Side-chain substitutions in a minibinder against a RelE family toxin

The target was a type II toxin-antitoxin system RelE family toxin from Enterobacterales: MKLLFQETKSFEEDLRKLPEKLKEKVINSINEQSLSFAEKQIANSKKIKRLAQSNHCLNSESSLYELKVDLKTRVILSIDDDPLFGQVIFTLYRVVSPKDFQVALKNISEALYQRSKN

The starting design was an 86-residue minibinder: MAVEAEVKENGKYYGVYFSVAPEVFEAFHERLRERLEDAEGVRVLVSPPKYQPGAPNIVVVRMKKRSKDVERAKRIAEEVFKEFNN

Co-folded model of the target and the binder:
């Protein structure tokens, strides 16, 4: 199973603001969880949780997830199947603190809903 | 060649898989993202999420065949490919 990634501009901007050691921790956490998913097909664990959301935002093949990097650092991402050759796509949306998490999630969900209506 | 390409497709999607030399990977990836920013039903994907020294990097342009922008996206992918292989 091949893993493909899409880094949004917002994710890259969030990452640039982080201290270098925290950047490495975020990247390593993403790589670890994506490999675990590819091996076990399990997207729910102690560190990664599927988020409840309106089905109007995403189809049934993808959902938003919270990845807990540490107590202060969360990644918002989506996981979907790539219909070409059985590949899995990770879309990386944001790196935020728990304080900012709900606002970031709302903004992502609203943006995805508007794109799905078109 | 700095960039090699393979076309893959099924009934619903058309995809161009680029193997990109490390020294041009970031520029190639960003050029595609810029040129395809407004293309409906088109995604620019990478593997791995960061350049790793000594390994080829992969950029994929995935297109829904039913997209109004599919032909423009094919043209852009070809143009960027040629730009980096001059």
């Amino acid at each position: 199973m091949k893993l493909l990634f899409q880094e949004t501009k917002s994710f890259e901007e969030d990452l640039r603001k982080l201290p270098e050691k925290l950047k490495e921790k975020v990247i390593n956490s993403i790589n670890e969880q994506s490999l675990s998913f590819a091996e076990k097909q399990i997207a729910n664990s102690k560190k990664i949780k599927r988020l409840a959301q309106s089905n109007h935002c995403l189809n049934s093949e993808s959902s938003l997830y919270e990845l807990k990097v540490d107590l202060k650092t969360r990644v918002i991402l989506s996981i979907d199947d790539d219909p070409l050759f059985g590949q899995v796509i990770f879309t990386l949306y944001r790196v935020v603190s728990p304080k900012d998490f709900q606002v970031a999630l709302k903004n992502i969900s609203e943006a995805l809903y508007q794109r799905s209506k078109n | 060649m700095a960039v090699e390409a393979e076309v893959k497709e099924n009934g619903k999607y058309y995809g161009v898989y680029f193997s990109v030399a490390p020294e041009v990977f970031e520029a190639f990836h960003e050029r595609l993202r810029e040129r395809l920013e407004d293309a409906e039903g088109v995604r620019v994907l990478v593997s791995p999420p960061k350049y790793q020294p000594g390994a080829p990097n992969i950029v994929v342009v995935r297109m829904k065949k039913r997209s109004k922008d599919v032909e423009r996206a094919k043209r852009i992918a070809e143009e960027v490919f040629k730009e980096f292989n001059n």

The site centered on the target strand running from K2 to E7. The binder's third strand paired with it, backbone to backbone, between binder V46 and target F5. Around this pairing lay the target's nonpolar L4, I27, L84, F85 and I89 and its acidic E12, D80 and D82.

All structures and binding effects described here were computed, and none was measured. Each step altered the baseline, meaning the best design up to that point.

Step 1 was K8->W, in the binder's first strand. Our calculations indicated that it disfavored complex formation. The lysine had rested against target F85, whereas the tryptophan variant could not be placed with confidence. The rigid indole may have fitted less well than a flexible chain. The starting design remained the baseline.

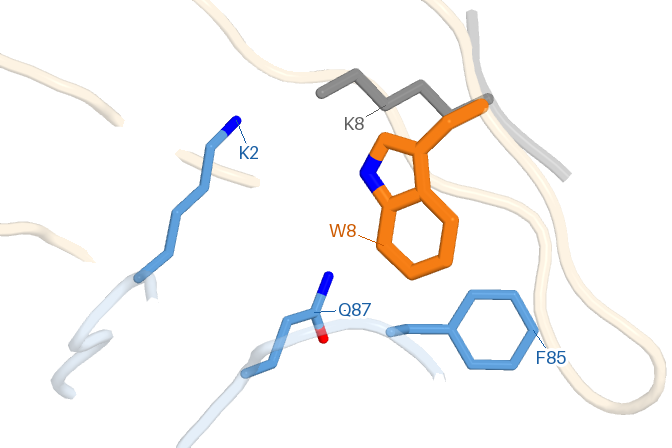
K8->W near target K2, F85 and Q87, with the old side chain gray, the new one orange and target residues blue. In every panel, a dashed line is a polar contact in that particular model; only those that persist from model to model count as bonds in the text.

Step 2 was R33->E, in the binder's first helix. The variant's predicted affinity fell sharply, and it was discarded. The arginine had hydrogen-bonded to the backbone of target E7 and formed a salt bridge with target E12. Glutamate gave no reliable pose, probably because it removed a hydrogen-bond donor and brought like charges together.

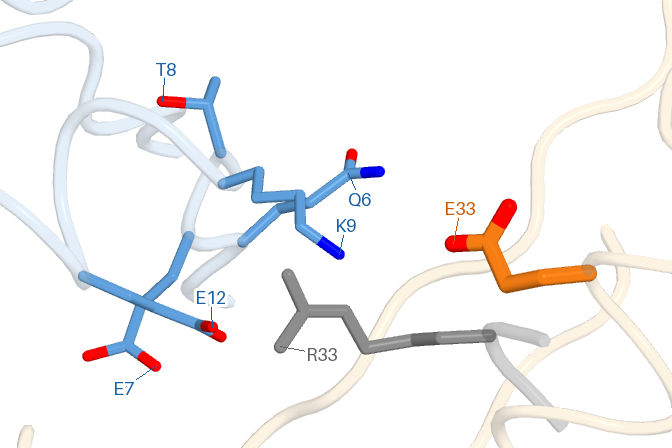
R33->E with target Q6, E7, T8, K9 and E12.

Step 3 made R62->W in the fourth strand. One would expect this variant to bind about as tightly as the baseline, which was retained. A salt bridge to target D82 gave way to glancing contact with D82 and I89, and binder N10 and Y13 lost touch with target P83. These interactions appeared dispensable.

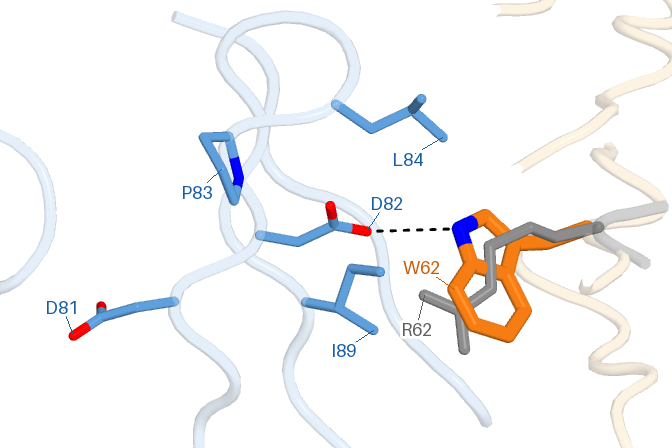
R62->W with target D81, D82, P83, L84 and I89.

Step 4 placed V46->R in the pairing strand. The calculations indicated that it favored complex formation, and it became the baseline. Arginine kept valine's backbone hydrogen bond and packing with target F5. Elsewhere, binder K50 gained a backbone hydrogen bond to target E7 and a salt bridge with E12, and binder R62 met target P83, so the benefit may have been indirect.

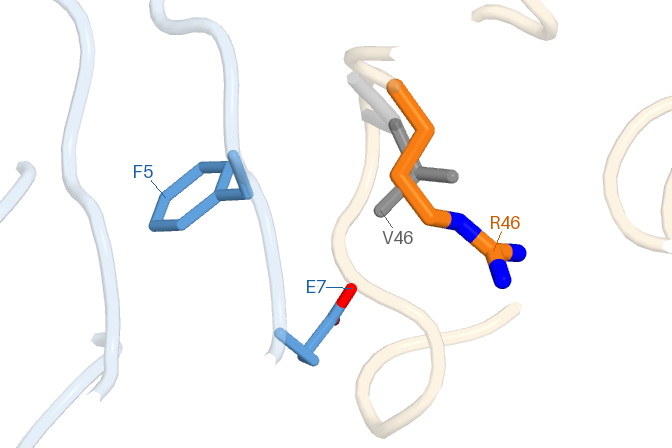
V46->R with target F5 and E7.

Step 5 changed the adjacent residue, L45->K. Predicted affinity decreased greatly, and the leucine was kept. It had lain against target L4, Q6 and I89, but lysine reached only Q6. The binder shifted, forming new contacts while losing its salt bridges from R33 to target E12 and from E37 to target K9. A charge probably suited this largely nonpolar patch poorly.

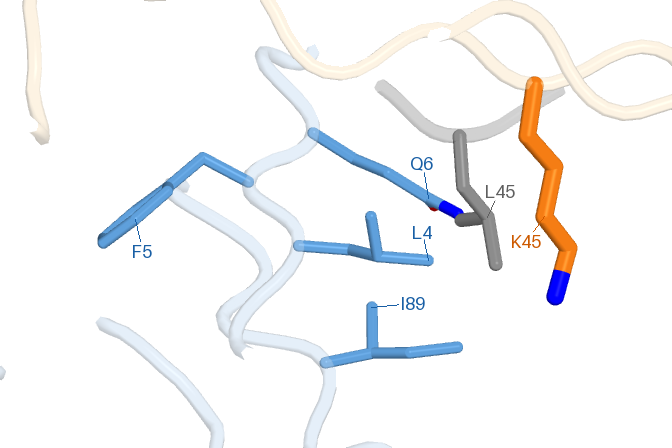
L45->K with target L4, F5, Q6 and I89.

Step 6 combined three loop substitutions, N10->S, E40->K and Y51->R. The variant would be expected to bind more weakly than the baseline and was set aside. In a shifted pose, serine touched target L84 and F85 but lacked asparagine's hydrogen bond to the P83 backbone. Position 40 had no stable contact in either form. Y51 had packed against target E7, F11, L15 and I27, whereas arginine found no lasting partner. Loss of the ring was a plausible cause, though it was not tested alone.

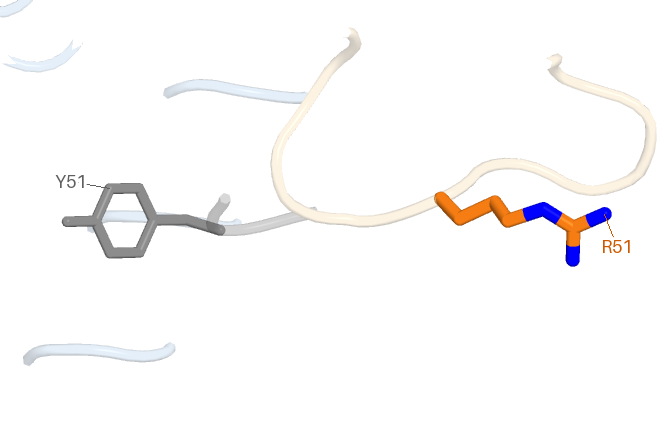
Y51->R, with the old binder laid onto the new pose and no target residue near enough to draw.

Step 7 was Q52->Y, in the loop after the pairing strand. By our calculations it disfavored complex formation, so the baseline stood. Tyrosine kept glutamine's contact with target N31 and added L35. However, hydrogen bonds from binder Y17, S47 and K50 to target D82, L3 and E7, respectively, disappeared. Accommodating the ring may have cost more than its packing returned.

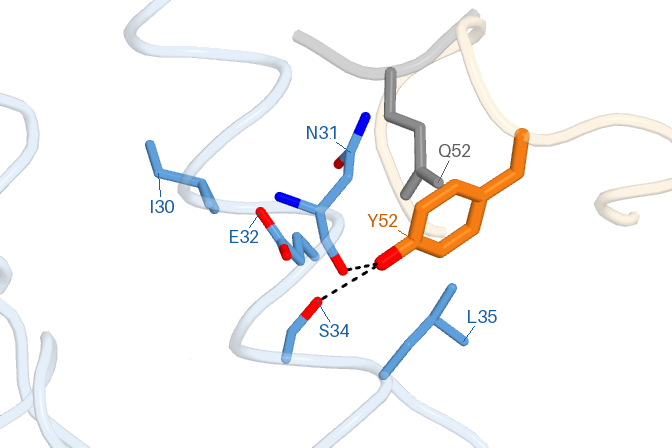
Q52->Y with target I30, N31, E32, S34 and L35, the old binder laid onto the new pose.

Step 8 made P48->N in the same loop. Predicted affinity increased greatly, and this variant became the baseline. Proline had made no persistent contact, whereas asparagine lay against target F5. Binder K50 gained a salt bridge with target E7 and packing against I27, while binder Y17 left target D82 and L84 to hydrogen-bond with K2. Removing proline's backbone constraint may have let the loop settle onto the target.

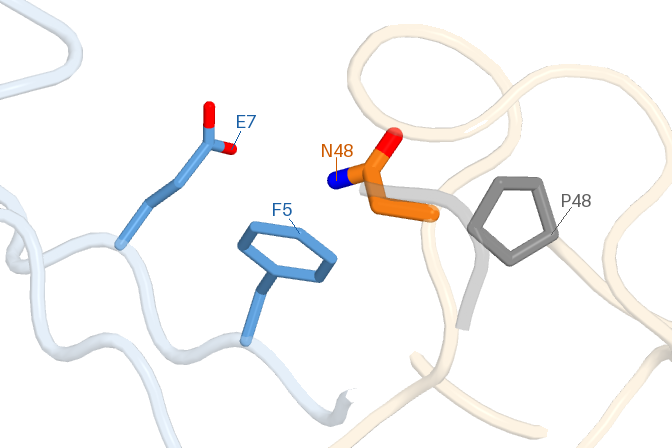
P48->N with target F5 and E7.

Step 9 revisited that position with N48->K. One would expect much weaker binding than for the baseline, and asparagine was retained. Lysine only grazed target F5. Binder K50 lost its salt bridge to target E7, and binder Y51 lost its F5 packing and E7 hydrogen bond. The absence of proline was evidently not enough, and a short, neutral side chain seemed to fit better.

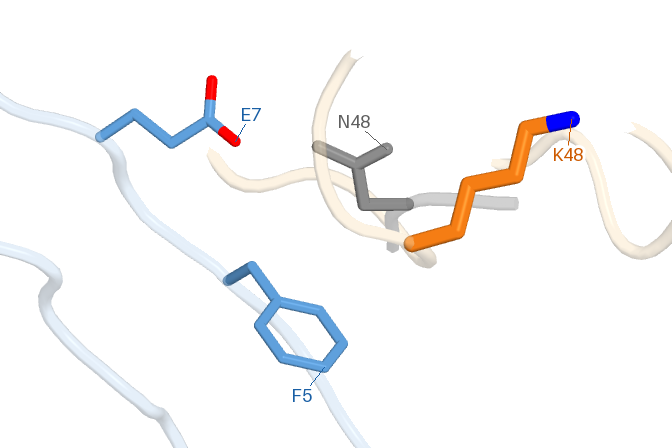
N48->K with target F5 and E7.

Step 10 was Q52->K. The calculations indicated that it strongly disfavored complex formation, and it was dropped. Glutamine had by now come to lie against target L3, but lysine met I27 instead. Despite gains elsewhere, binder N48 left target F5 and binder K50 lost its bridge to E7. Like tyrosine, this longer residue seemed to disturb the loop's other contacts.

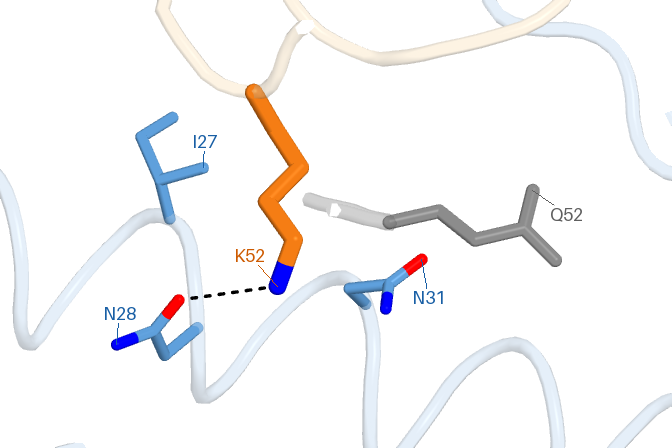
Q52->K with target I27, N28 and N31, the old binder laid onto the new pose.

Step 11 combined M1->P, G15->N and Q52->N. Predicted affinity increased, and all three entered the baseline. Position 1 made no steady contact before or after, and N52 preserved the packing against target L3. In the second strand, glycine had scarcely reached target L84 and F85, whereas N15 packed against F85. Binder N10 and Y13 also moved from target L84 onto F85. This step alone could not apportion the credit.

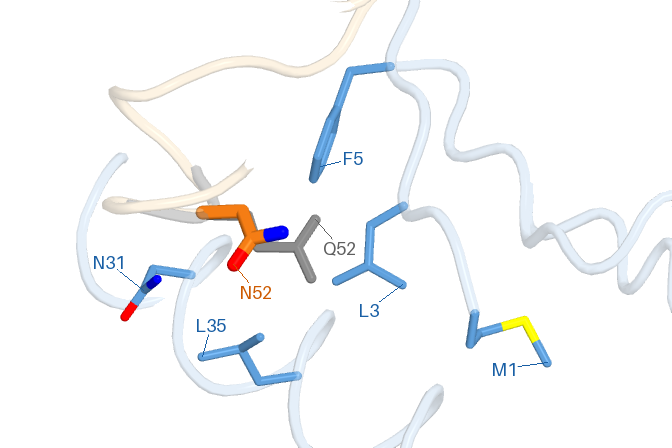
Q52->N with target M1, L3, F5, N31 and L35.

Step 12 was N15->A. The variant would be expected to bind more weakly than the baseline, so N15 stayed. Alanine lost the contact with target F85, and binder R62 no longer packed against target I89. This suggested that position 15 needed enough length to reach the aromatic ring.

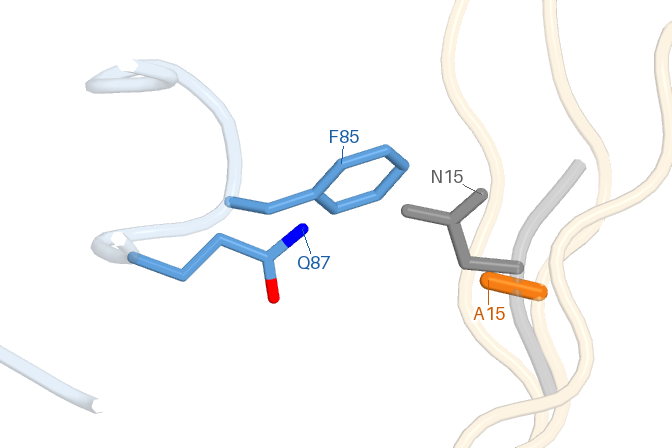
N15->A with target F85 and Q87.

Step 13 joined R33->E, R46->L and V60->I. Our calculations indicated that the combination strongly disfavored complex formation, and it was discarded. L46 kept the backbone pairing and added packing against target F5, and I60 touched target L4 as valine had. E33 lost arginine's bonds to target E7 and E12 and merely brushed Q6. Step 2 made this charge reversal the likeliest cause, leaving the effects of the other two unresolved.

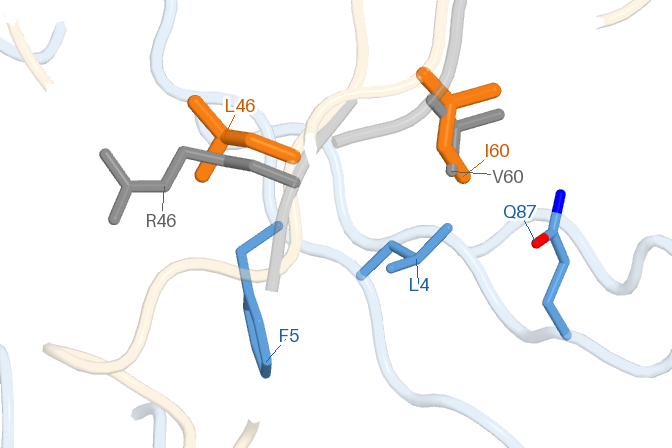
R46->L and V60->I with target L4, F5 and Q87.

Step 14 combined N10->L, Y17->W and S47->P. Predicted affinity decreased greatly, and none was kept. L10 still lay against target F85, and P47 packed against target L4, which serine had only grazed. W17 retained target K2 but lost tyrosine's packing and hydrogen bond with Q87. That loss, or a proline stiffening the backbone beside the pairing strand, could have been responsible, but neither was isolated.

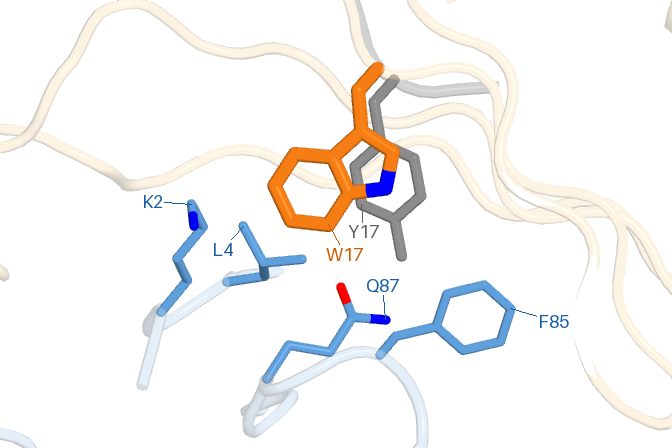
Y17->W with target K2, L4, F85 and Q87.

Step 15 made I58->V in the fourth strand. One would expect binding about as tight as that of the baseline, which was unchanged. The shorter side chain gave up isoleucine's contact with target K2, which apparently contributed little.

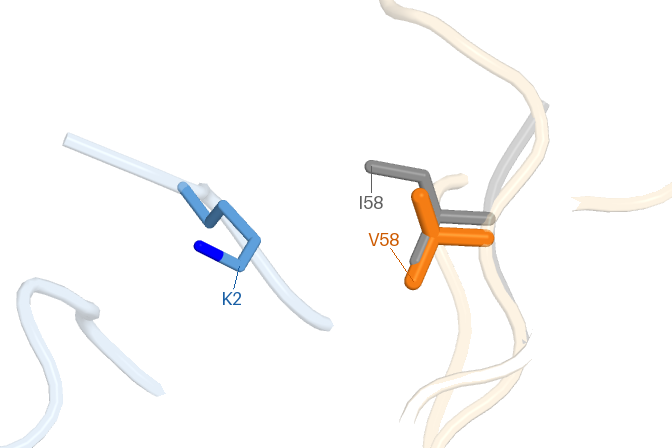
I58->V with target K2.

Step 16 was the loop substitution E37->D. In the calculations it was essentially neutral toward complex formation and was not adopted. Both acids formed a salt bridge with target K9, whose flexibility presumably absorbed the difference in length.

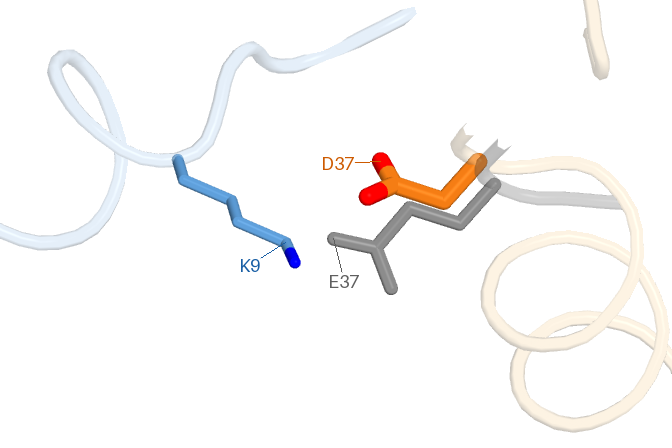
E37->D with target K9.

Step 17 made E9->G in the binder's first strand. Predicted affinity was roughly maintained, and the baseline stood. Glutamate and glycine each made only marginal contact with target F85, so there was little to lose.

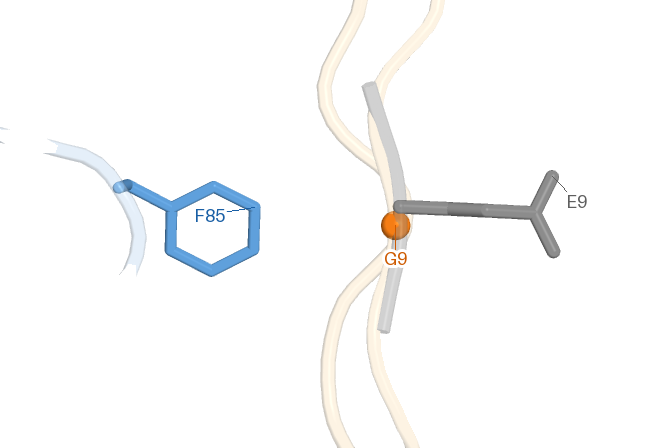
E9->G with target F85.

Step 18 tried E9->M. This variant would be expected to bind about as tightly as the baseline and was not carried forward. Methionine came no more firmly against target F85 than glutamate had, suggesting a position largely indifferent to size and charge.

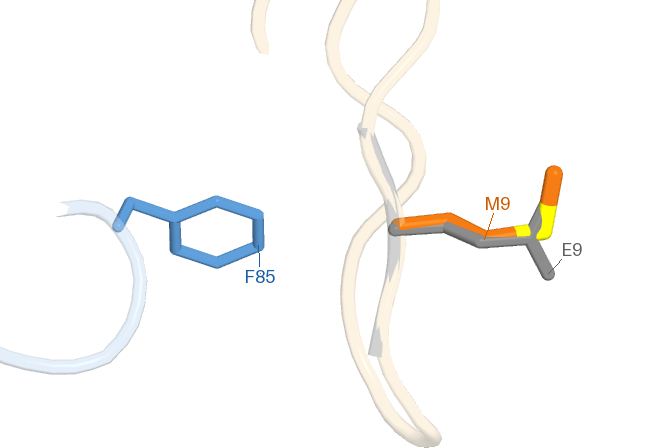
E9->M with target F85.

Step 19 made Y13->F in the second strand. Our calculations indicated that it was about neutral toward complex formation, and tyrosine was retained. Both rings packed against target F85, so the hydroxyl appeared unnecessary.

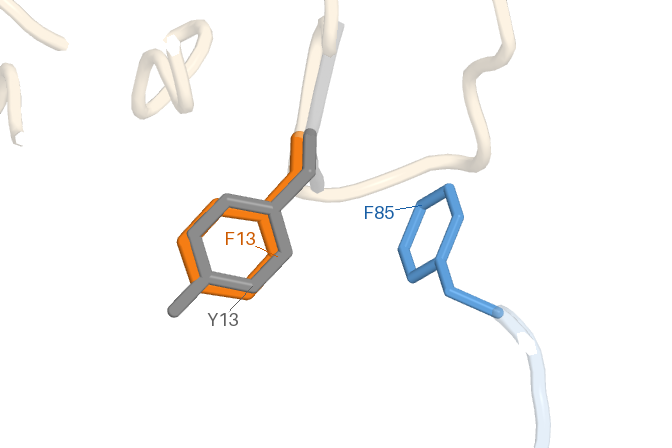
Y13->F with target F85.

The best design was the baseline from step 11, carrying M1->P, G15->N, V46->R, P48->N and Q52->N. Its interface was modelled with confidence, and it was predicted to bind far better than the starting design.

Its sequence was: PAVEAEVKENGKYYNVYFSVAPEVFEAFHERLRERLEDAEGVRVLRSNPKYNPGAPNIVVVRMKKRSKDVERAKRIAEEVFKEFNN

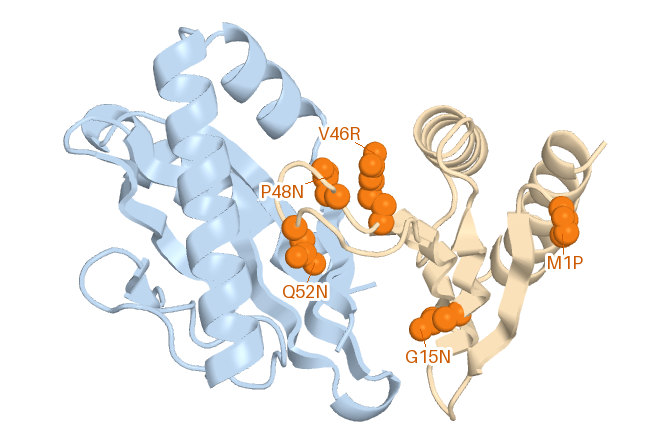
The final complex, with the target pale blue, the binder pale orange and side chains that differ from the start shown as orange spheres.

Overall, the predictions favored a binder that paired with the backbone of target F5 through position 46, where arginine outperformed valine, with a nonpolar L45 covering target L4 and I89. They favored a positive R33 facing target E12 and the E7 backbone. Binder R43 bonded to target Q6, D80 and T91 but was never varied. In the loop, the favored arrangement had a compact, neutral N48 on target F5, K50 paired with target E7, an aromatic Y51 against target F5, I27, I30 and L92, and a small amide at 52. Target F85 was best served by binder K8, N10, a ring at 13 and a side chain at 15 long enough to reach it, with binder Y17 nearby on target Q87.

The predictions argued against an acid at 33, lysine at 45, 48 or 52, proline at 48, alanine at 15, tryptophan at 8 and tyrosine at 52. Binder positions 9, 37, 58 and 62 tolerated the substitutions tried.